The target was a PD-(D/E)XK endonuclease-like domain-containing protein from a Candidatus Woesearchaeota archaeon.

Target sequence: MVGQQSEARLVNRWLAKFHRTDPQWTRVRLGQVANHKEAKMYSVILRWADAVFLHDGKIHIVEGKLRPAPGAFGQLELYAELIKVTPEFSQYKSWHVVQILLTPIVDLNMVEQAKKKGILYEVFNDF

Starting minibinder sequence: MPLIFNVHGRFTSSEARELARLFLEVARASGDPEAARYRIVETDDAVEIFDERDRLIARISKD

Predicted starting complex, target first:
């Protein structure tokens, strides 16, 4: 079980186990632009986070990766900015944003990079 | 924000302690001035790392 189906299972199983009662969404479109027509009009690429959930007065953005790579940090950094201008989340625009890289793999060099960027490195392999 | 490394795994006590020591080693080698004062605390369920202010920095669950 690899690829997109396995990454979705990673995220869904983790949410079910640790955040079952938190308000949550998966495959979350982020940004001001809502659809492909507007995206073309404004020269924007539509972006989706793997999950968003609310906990302890903070909004959490999750990127699930079976094998973490530096590109995941760029995605999370972009998503943290885009969620502030996403109309569906406007009531939370002043909430503190928590960025989470969710992965089944421990990579201590990536942990240090996450630490420097303020990103939580979350390891979960029971999916 | 203090929690930066959270591991949900099936680690023995020995494995969890070793991973915690490696996390600290990498953090200290990377020049993090606070890492010198991190404390490793082992409980029945986990090996945890706290900073000088008793905030949870990392947690490695045990089986």
């Amino acid at each position: 079980m690899v690829g997109q189906q396995s990454e979705a299972r990673l995220v869904n199983r983790w949410l079910a186990k640790f955040h079952r009662t938190d308000p949550q969404w998966t495959r979350v479109r982020l940004g001001q632009v809502a659809n492909h027509k507007e995206a073309k009009m404004y020269s924007v690429i539509l972006r989706w986070a793997d999950a968003v959930f609310l906990h302890d007065g903070k909004i959490h953005i999750v990127e699930g990766k079976l094998r973490p790579a530096p590109g995941a940090f760029g995605q999370l950094e972009l998503y943290a900015e885009l969620i502030k201008v996403t109309p569906e989340f406007s009531q939370y625009k002043s909430w503190h944003v928590v960025q989470i890289l969710l992965t089944p793999i421990v990579d201590l060099n990536m942990v240090e990079q996450a630490k420097k960027k303020g990103i939580l490195y979350e390891v979960f392999n029971d999916f | 924000m203090p929690l930066i490394f959270n591991v949900h795994g099936r680690f023995t006590s020995s494995e969890a302690r070793e991973l915690a020591r490696l996390f600290l080693e990498v953090a200290r080698a990377s020049g993090d001035p606070e890492a010198a004062r991190y404390r490793i605390v082992e409980t029945d369920d986990a090996v945890e790392i706290f900073d000088e202010r008793d905030r949870l920095i990392a947690r490695i669950s045990k089986d």

All structures and binding outcomes here were computed, not measured.

The first candidate carried P2K, at a binder loop position that made no stable contact with the target. In the prediction, the mutation seemed to diminish affinity. The lysine found no steady partner either, so the contacts did not explain the loss. The starting design remained the template, the best design so far and the basis for the next candidate.

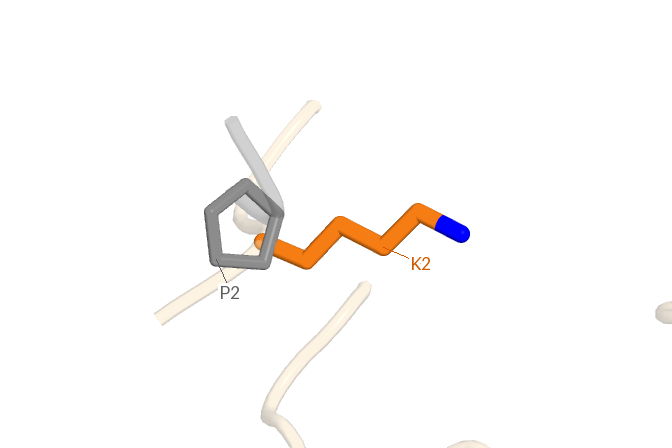
P2K, with the old side chain gray and the new one orange; target residues, blue in close-ups, are too distant to be drawn here. Here and below, any dashes link polar atoms that lie close in one sampled model; a bond that most other predictions lack is treated as absent in the text.

I4F/V7A changed binder loop residue I4, which lay against target K115 and shared a backbone hydrogen bond with Y121, and strand residue V7, which touched target V123. Were the binder to take on both, the expected result would be essentially no change in binding. F4 kept the old contacts and added target V111, while A7 still reached V123. Gains and losses elsewhere may have balanced out, and the template was kept.

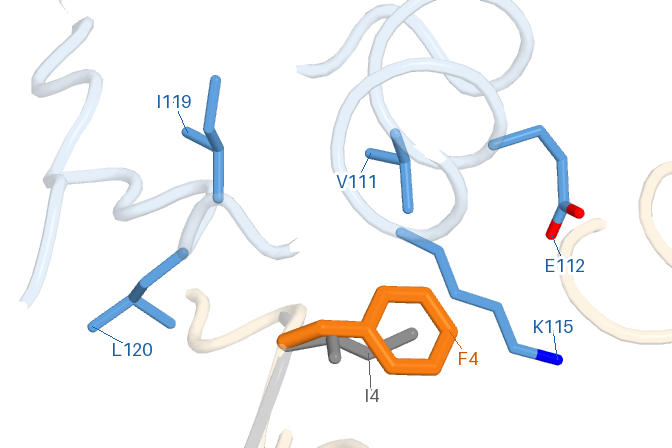
I4F beside target V111, E112, K115, I119 and L120.

I4A/N6R shrank the same loop residue and replaced binder strand residue N6, which hydrogen-bonded to target E122 and to the backbone of Y121 and V123. Against the template, the pair was predicted to make a better binder. The backbone bonds survived, A4 still touched target K115, and R6 formed a salt bridge with target E122 while leaning on L120. Arginine's long chain and positive tip plausibly suited these neighbors, though neither mutation was tested alone. This candidate became the template.

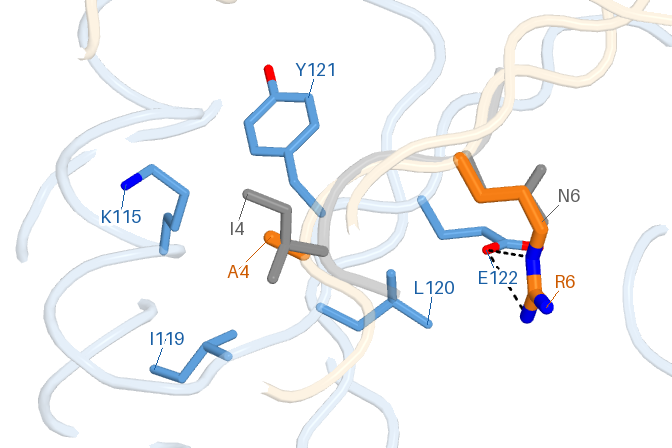
I4A/N6R with target K115, L120, Y121 and E122.

Next came A4E/L22H. Binder A4 sat against target K115, and L22, in the binder's first helix, rested on target L108. The pair seemed to diminish predicted affinity sharply and was dropped. No reliable binding pose emerged, leaving no new contacts to inspect. A glutamate near a lysine might look attractive, but any such benefit was apparently outweighed.

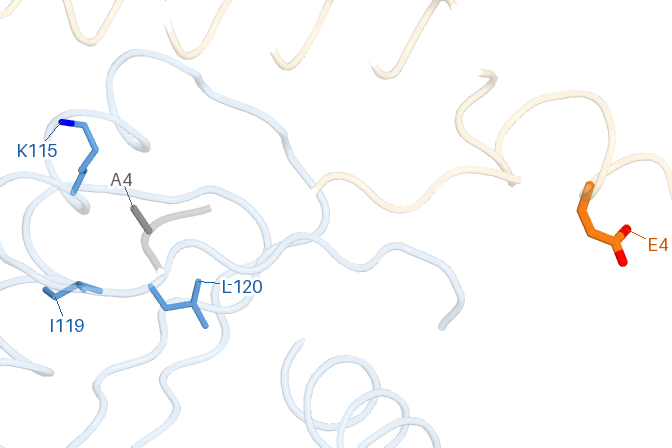
A4E laid onto the template's pose, near target K115, I119 and L120.

R6M/V7Y replaced the binder arginine that paired with target E122 and the valine that touched target V123. With both in place, the computed result was a loss of binding, so the template stood. M6 preserved the backbone bonds but gave up the salt bridge and target L120. Y7 touched target V106 and V123, while binder F5 lost target L108. The missing charge, the bulky ring or both could have been responsible.

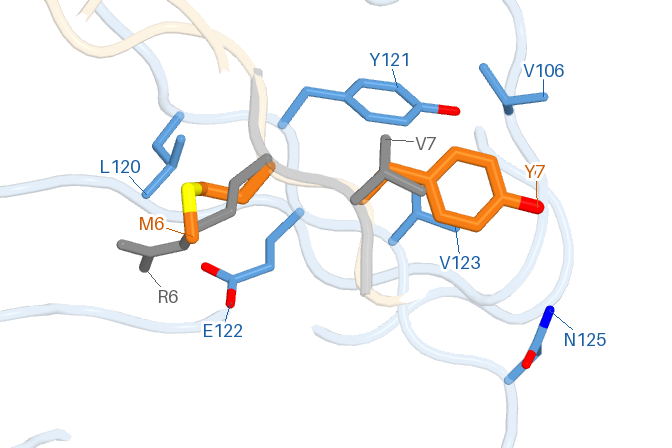
R6M/V7Y among target V106, L120, E122 and V123.

F5L/V7P altered two binder strand residues: F5, nestled against target L108, V111 and Y121, and V7, next to target V123. Compared with the template, this was predicted to be a far poorer binder, and it could not be placed on the target with confidence. Proline lacks a backbone amide hydrogen and restricts the chain's shape, so it may have distorted the strand between binder R6 and H8, both bonded to the target's backbone. The pair was discarded.

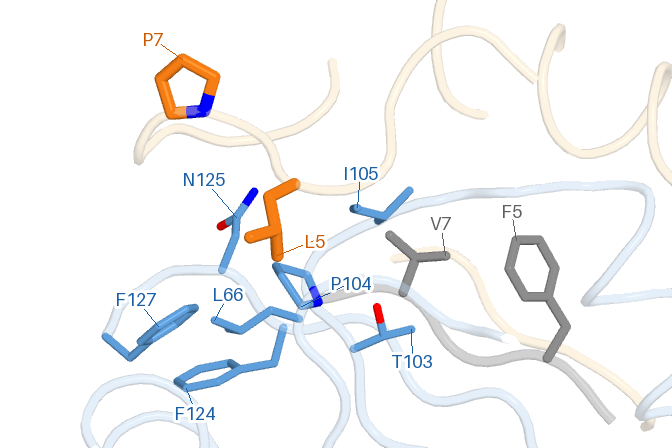
F5L/V7P laid onto the template's pose, with target residues including P104, I105, F124 and N125.

A4W/F5D put a large ring at the binder position beside target K115 and an acid at the one facing target L108, V111 and Y121. Modelled affinity seemed to fall steeply, and the template was retained. There was no dependable pose to read, but burying a charge among hydrophobic side chains is usually costly. The tryptophan may also have contributed.

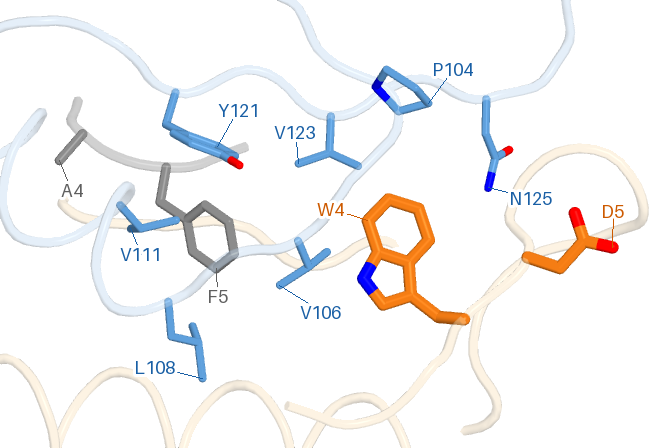
A4W/F5D laid onto the template's pose, near target V106, L108, V111 and Y121.

L3Y/A4D changed the binder loop where L3 touched target L120 and A4 touched target K115. Were the binder to adopt the pair, the predicted result would be a large loss of binding. Again no convincing complex formed, and neither mutation was kept. Tyrosine might have fitted poorly against L120, or aspartate might have disfavored the extended backbone that paired with target Y121.

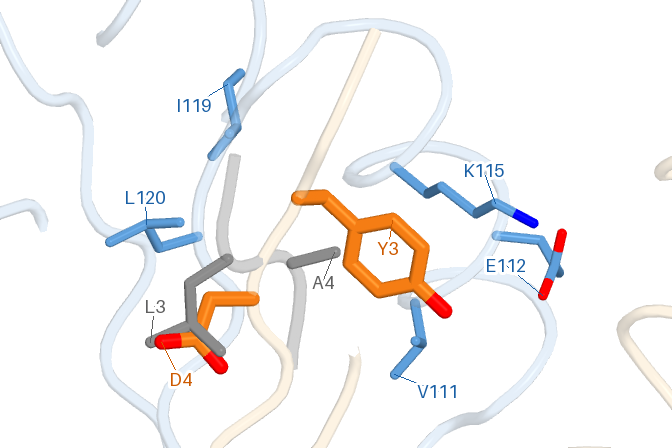
L3Y/A4D with target V111, E112, K115, I119 and L120.

L22R/F23Y lay in the binder's first helix, where L22 met target L108 and F23 met target V111 and K115. Against the template, predicted binding was about unchanged. R22 only grazed L108, but Y23 covered both L108 and V111, and binder Y38 gained a hydrogen bond to K115. The contacts appeared to have been redistributed without net benefit, so the template stayed.

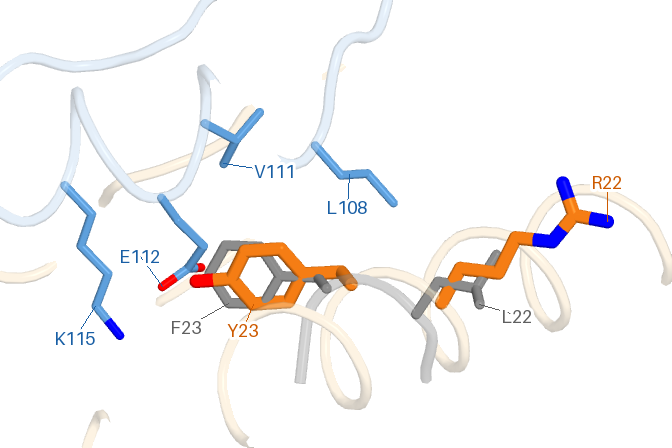
L22R/F23Y facing target L108, V111, E112 and K115.

F5L/A27S combined a smaller side chain at binder F5, which contacted target L108, V111 and Y121, with a hydroxyl at helix residue A27, which only brushed target E112 and K115. The pair seemed to enhance computed affinity and was carried forward in a new template. L5 held on to V111 and Y121, and S27 hydrogen-bonded to E112. Either could have supplied the gain. Leucine's acceptance here also pointed to proline as the likelier problem in F5L/V7P.

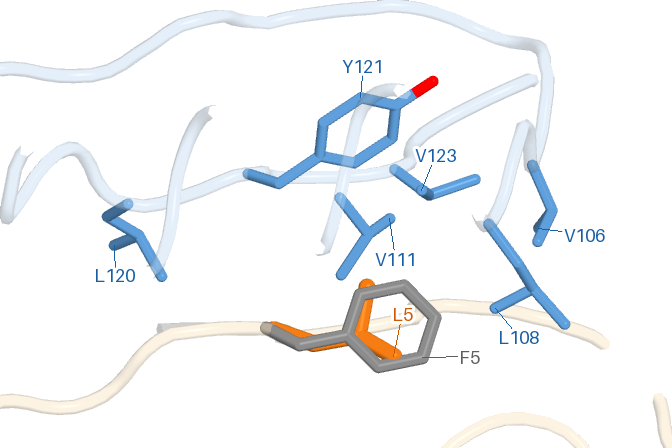
F5L surrounded by target V106, L108, V111, Y121 and V123.

L19I rearranged a binder helix side chain that rested on target V106 and L108. If the binder took it on, the expected result would be weaker binding. I19 made no lasting target contact, and a new hydrogen bond from binder S30 to target E112 did not compensate. Isoleucine branches closer to the backbone and probably could not reproduce leucine's reach, so L19 stayed.

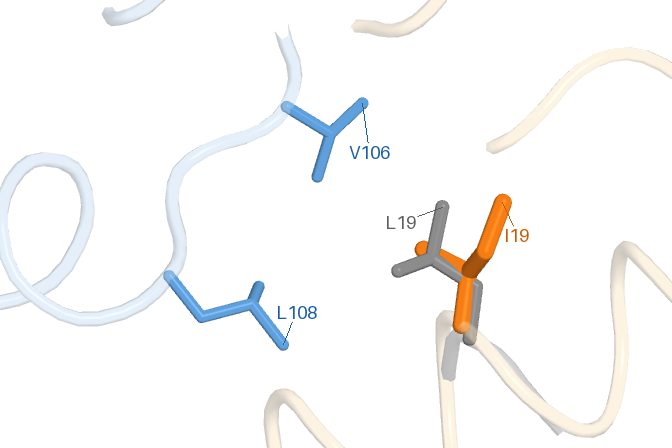
L19I opposite target V106 and L108.

R10P changed a binder loop residue with no regular partner on the target. Relative to the template, it was predicted to leave binding much as it was. P10 also stayed clear of the target, although binder F23 picked up target L108 and binder Y38 bonded to target K115. Proline was presumably tolerated because this loop lay outside the paired strand. The mutation was not adopted.

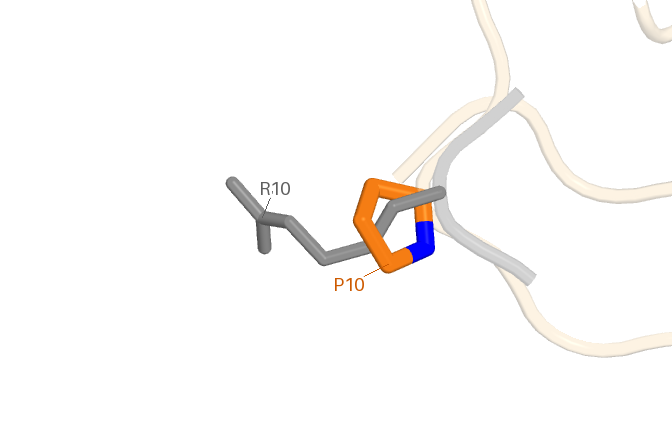
R10P, with no target residue near enough to draw.

V26I added one carbon to a binder helix residue lying against target L108 and E112. It seemed to lower affinity in the model and was set aside. I26 touched the same two residues, and binder S30 gained a hydrogen bond to E112, so the contacts offered no clear explanation. The space may simply have suited valine better.

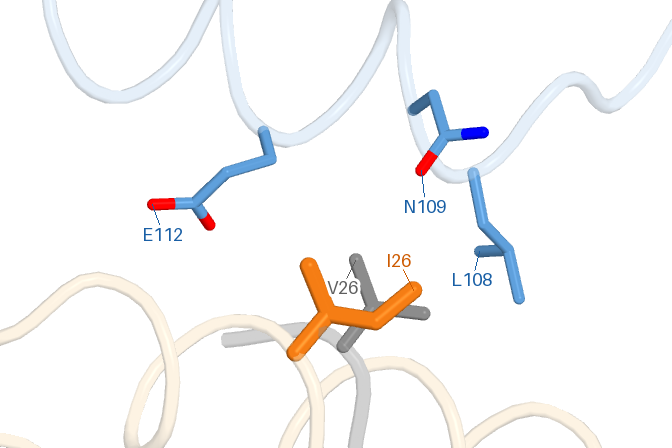
V26I next to target L108, N109 and E112.

L5S/L22D made two binder leucines polar: L5, which sat on target V111 and Y121, and L22, which sat on target L108. With both mutations, the predicted result was a severe loss of binding, and the template stood. No trustworthy pose was found. As with F5D, stripping hydrophobic surface from position 5 was a likely cause, though aspartate could also have weakened the helix.

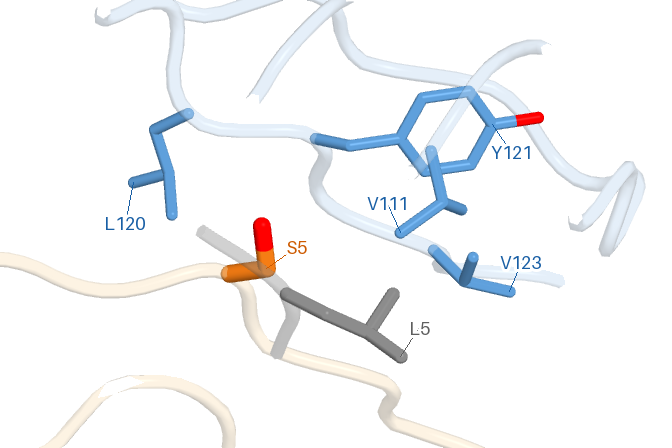
L5S near target V111, L120, Y121 and V123.

L3V/A4V placed valines at the binder loop positions touching target L120 and K115, respectively. Against the template, this was predicted to be a much poorer binder, and it was rejected. V4 kept its K115 contact and its backbone bond to target Y121, but V3 scarcely reached L120. Since position 4 had earlier accommodated isoleucine and phenylalanine, shortening L3 was the more plausible culprit, although the contacts hardly accounted for so large a drop.

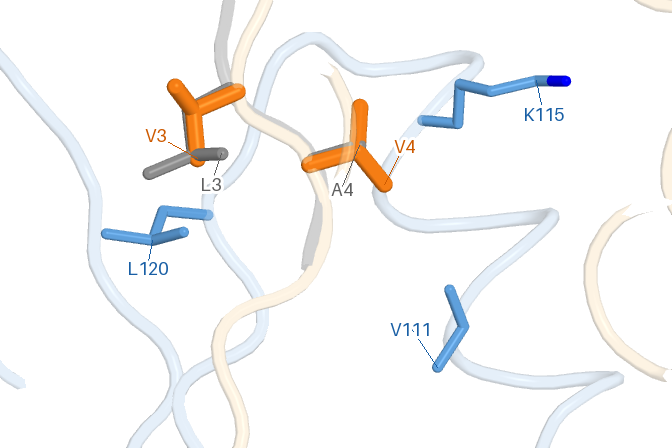
L3V/A4V with target V111, K115 and L120.

P2L/V7M replaced binder P2, which skimmed target G118, and V7, which in this template touched target V106 and V123. The pair seemed to reduce predicted affinity and was not kept. L2 had no stable contact and M7 retained both partners. Binder M1 gained target V98 and L120, but binder L19 lost V106 and L108. The longer side chain at position 7 may have crowded L19 away from that patch.

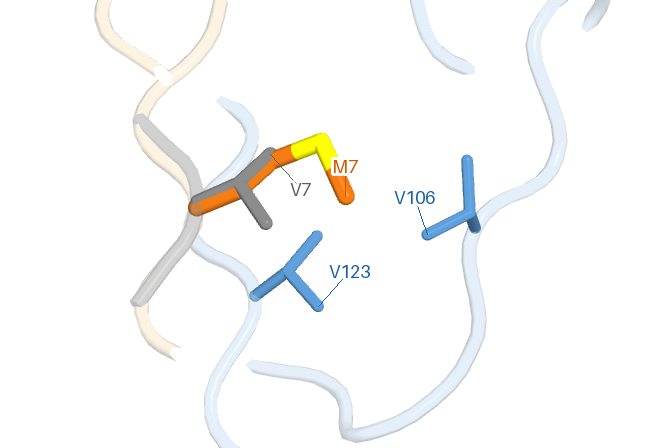
V7M against target V106 and V123.

L22Q put a neutral polar side chain at the binder helix position resting on target L108. Were the binder to take it on, the computed result would be an improvement in binding. Q22 made only glancing contact with L108, while binder F23 settled onto that residue and binder Y38 hydrogen-bonded to target K115. Glutamine may have suited a partly exposed helix site. However, the same two contacts had appeared with R10P without benefit, so they did not fully explain the gain. L22Q was kept.

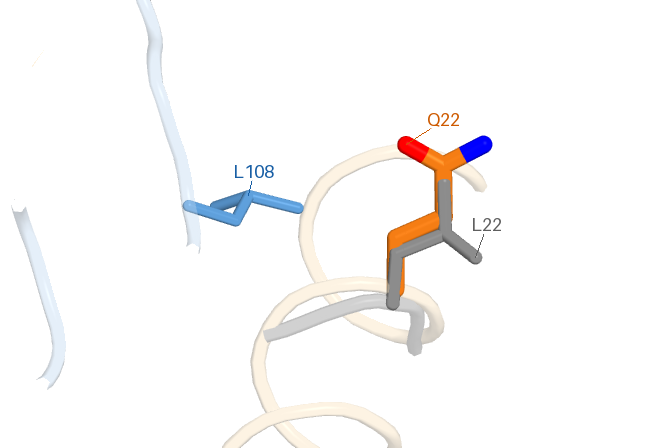
L22Q beside target L108.

The best design overall carried I4A/F5L/N6R/L22Q/A27S and was predicted to bind far better than the start, with a confidently modelled interface.

Final sequence: MPLALRVHGRFTSSEARELARQFLEVSRASGDPEAARYRIVETDDAVEIFDERDRLIARISKD

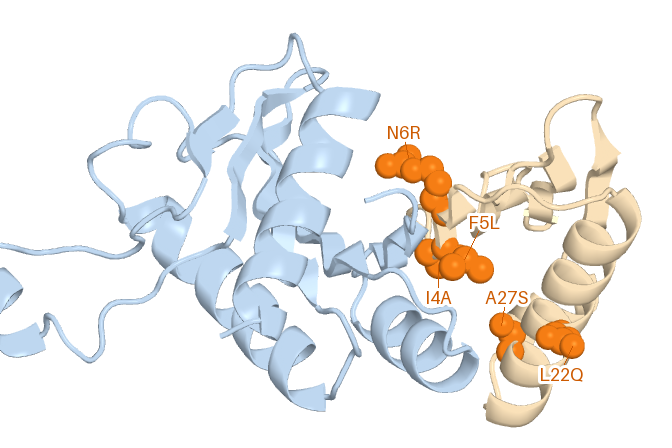
The final complex, with the target pale blue, the binder pale orange and the side chains that differ from the start as orange spheres.

For this target, the predictions favored a binder that paired its backbone with target Y121 and V123 through positions 4, 6 and 8. Along that stretch, the preferred combination was leucine at 3 against target L120, alanine at 4, a hydrophobic residue such as leucine at 5 against target V111 and Y121, arginine at 6 opposite target E122, and a compact residue at 7. Binder H8, never varied, contacted target F18, E122 and F124.

From the binder's helix, the predictions favored leucine at 19, an aromatic ring at 23 and valine at 26, together covering target V106, L108 and V111, with glutamine at 22 alongside. Binder S27 and S30 offered hydroxyls to target E112, while binder D32 and Y38 engaged target K115.

The clearest things to avoid were isoleucine at binder position 19 or 26 and lysine at 2, each of which lowered predicted binding on its own. Paired mutations also argued, less directly, against replacing L3, placing an acid at 4, making 5 polar, removing the charge at 6, or putting proline or a large side chain at 7.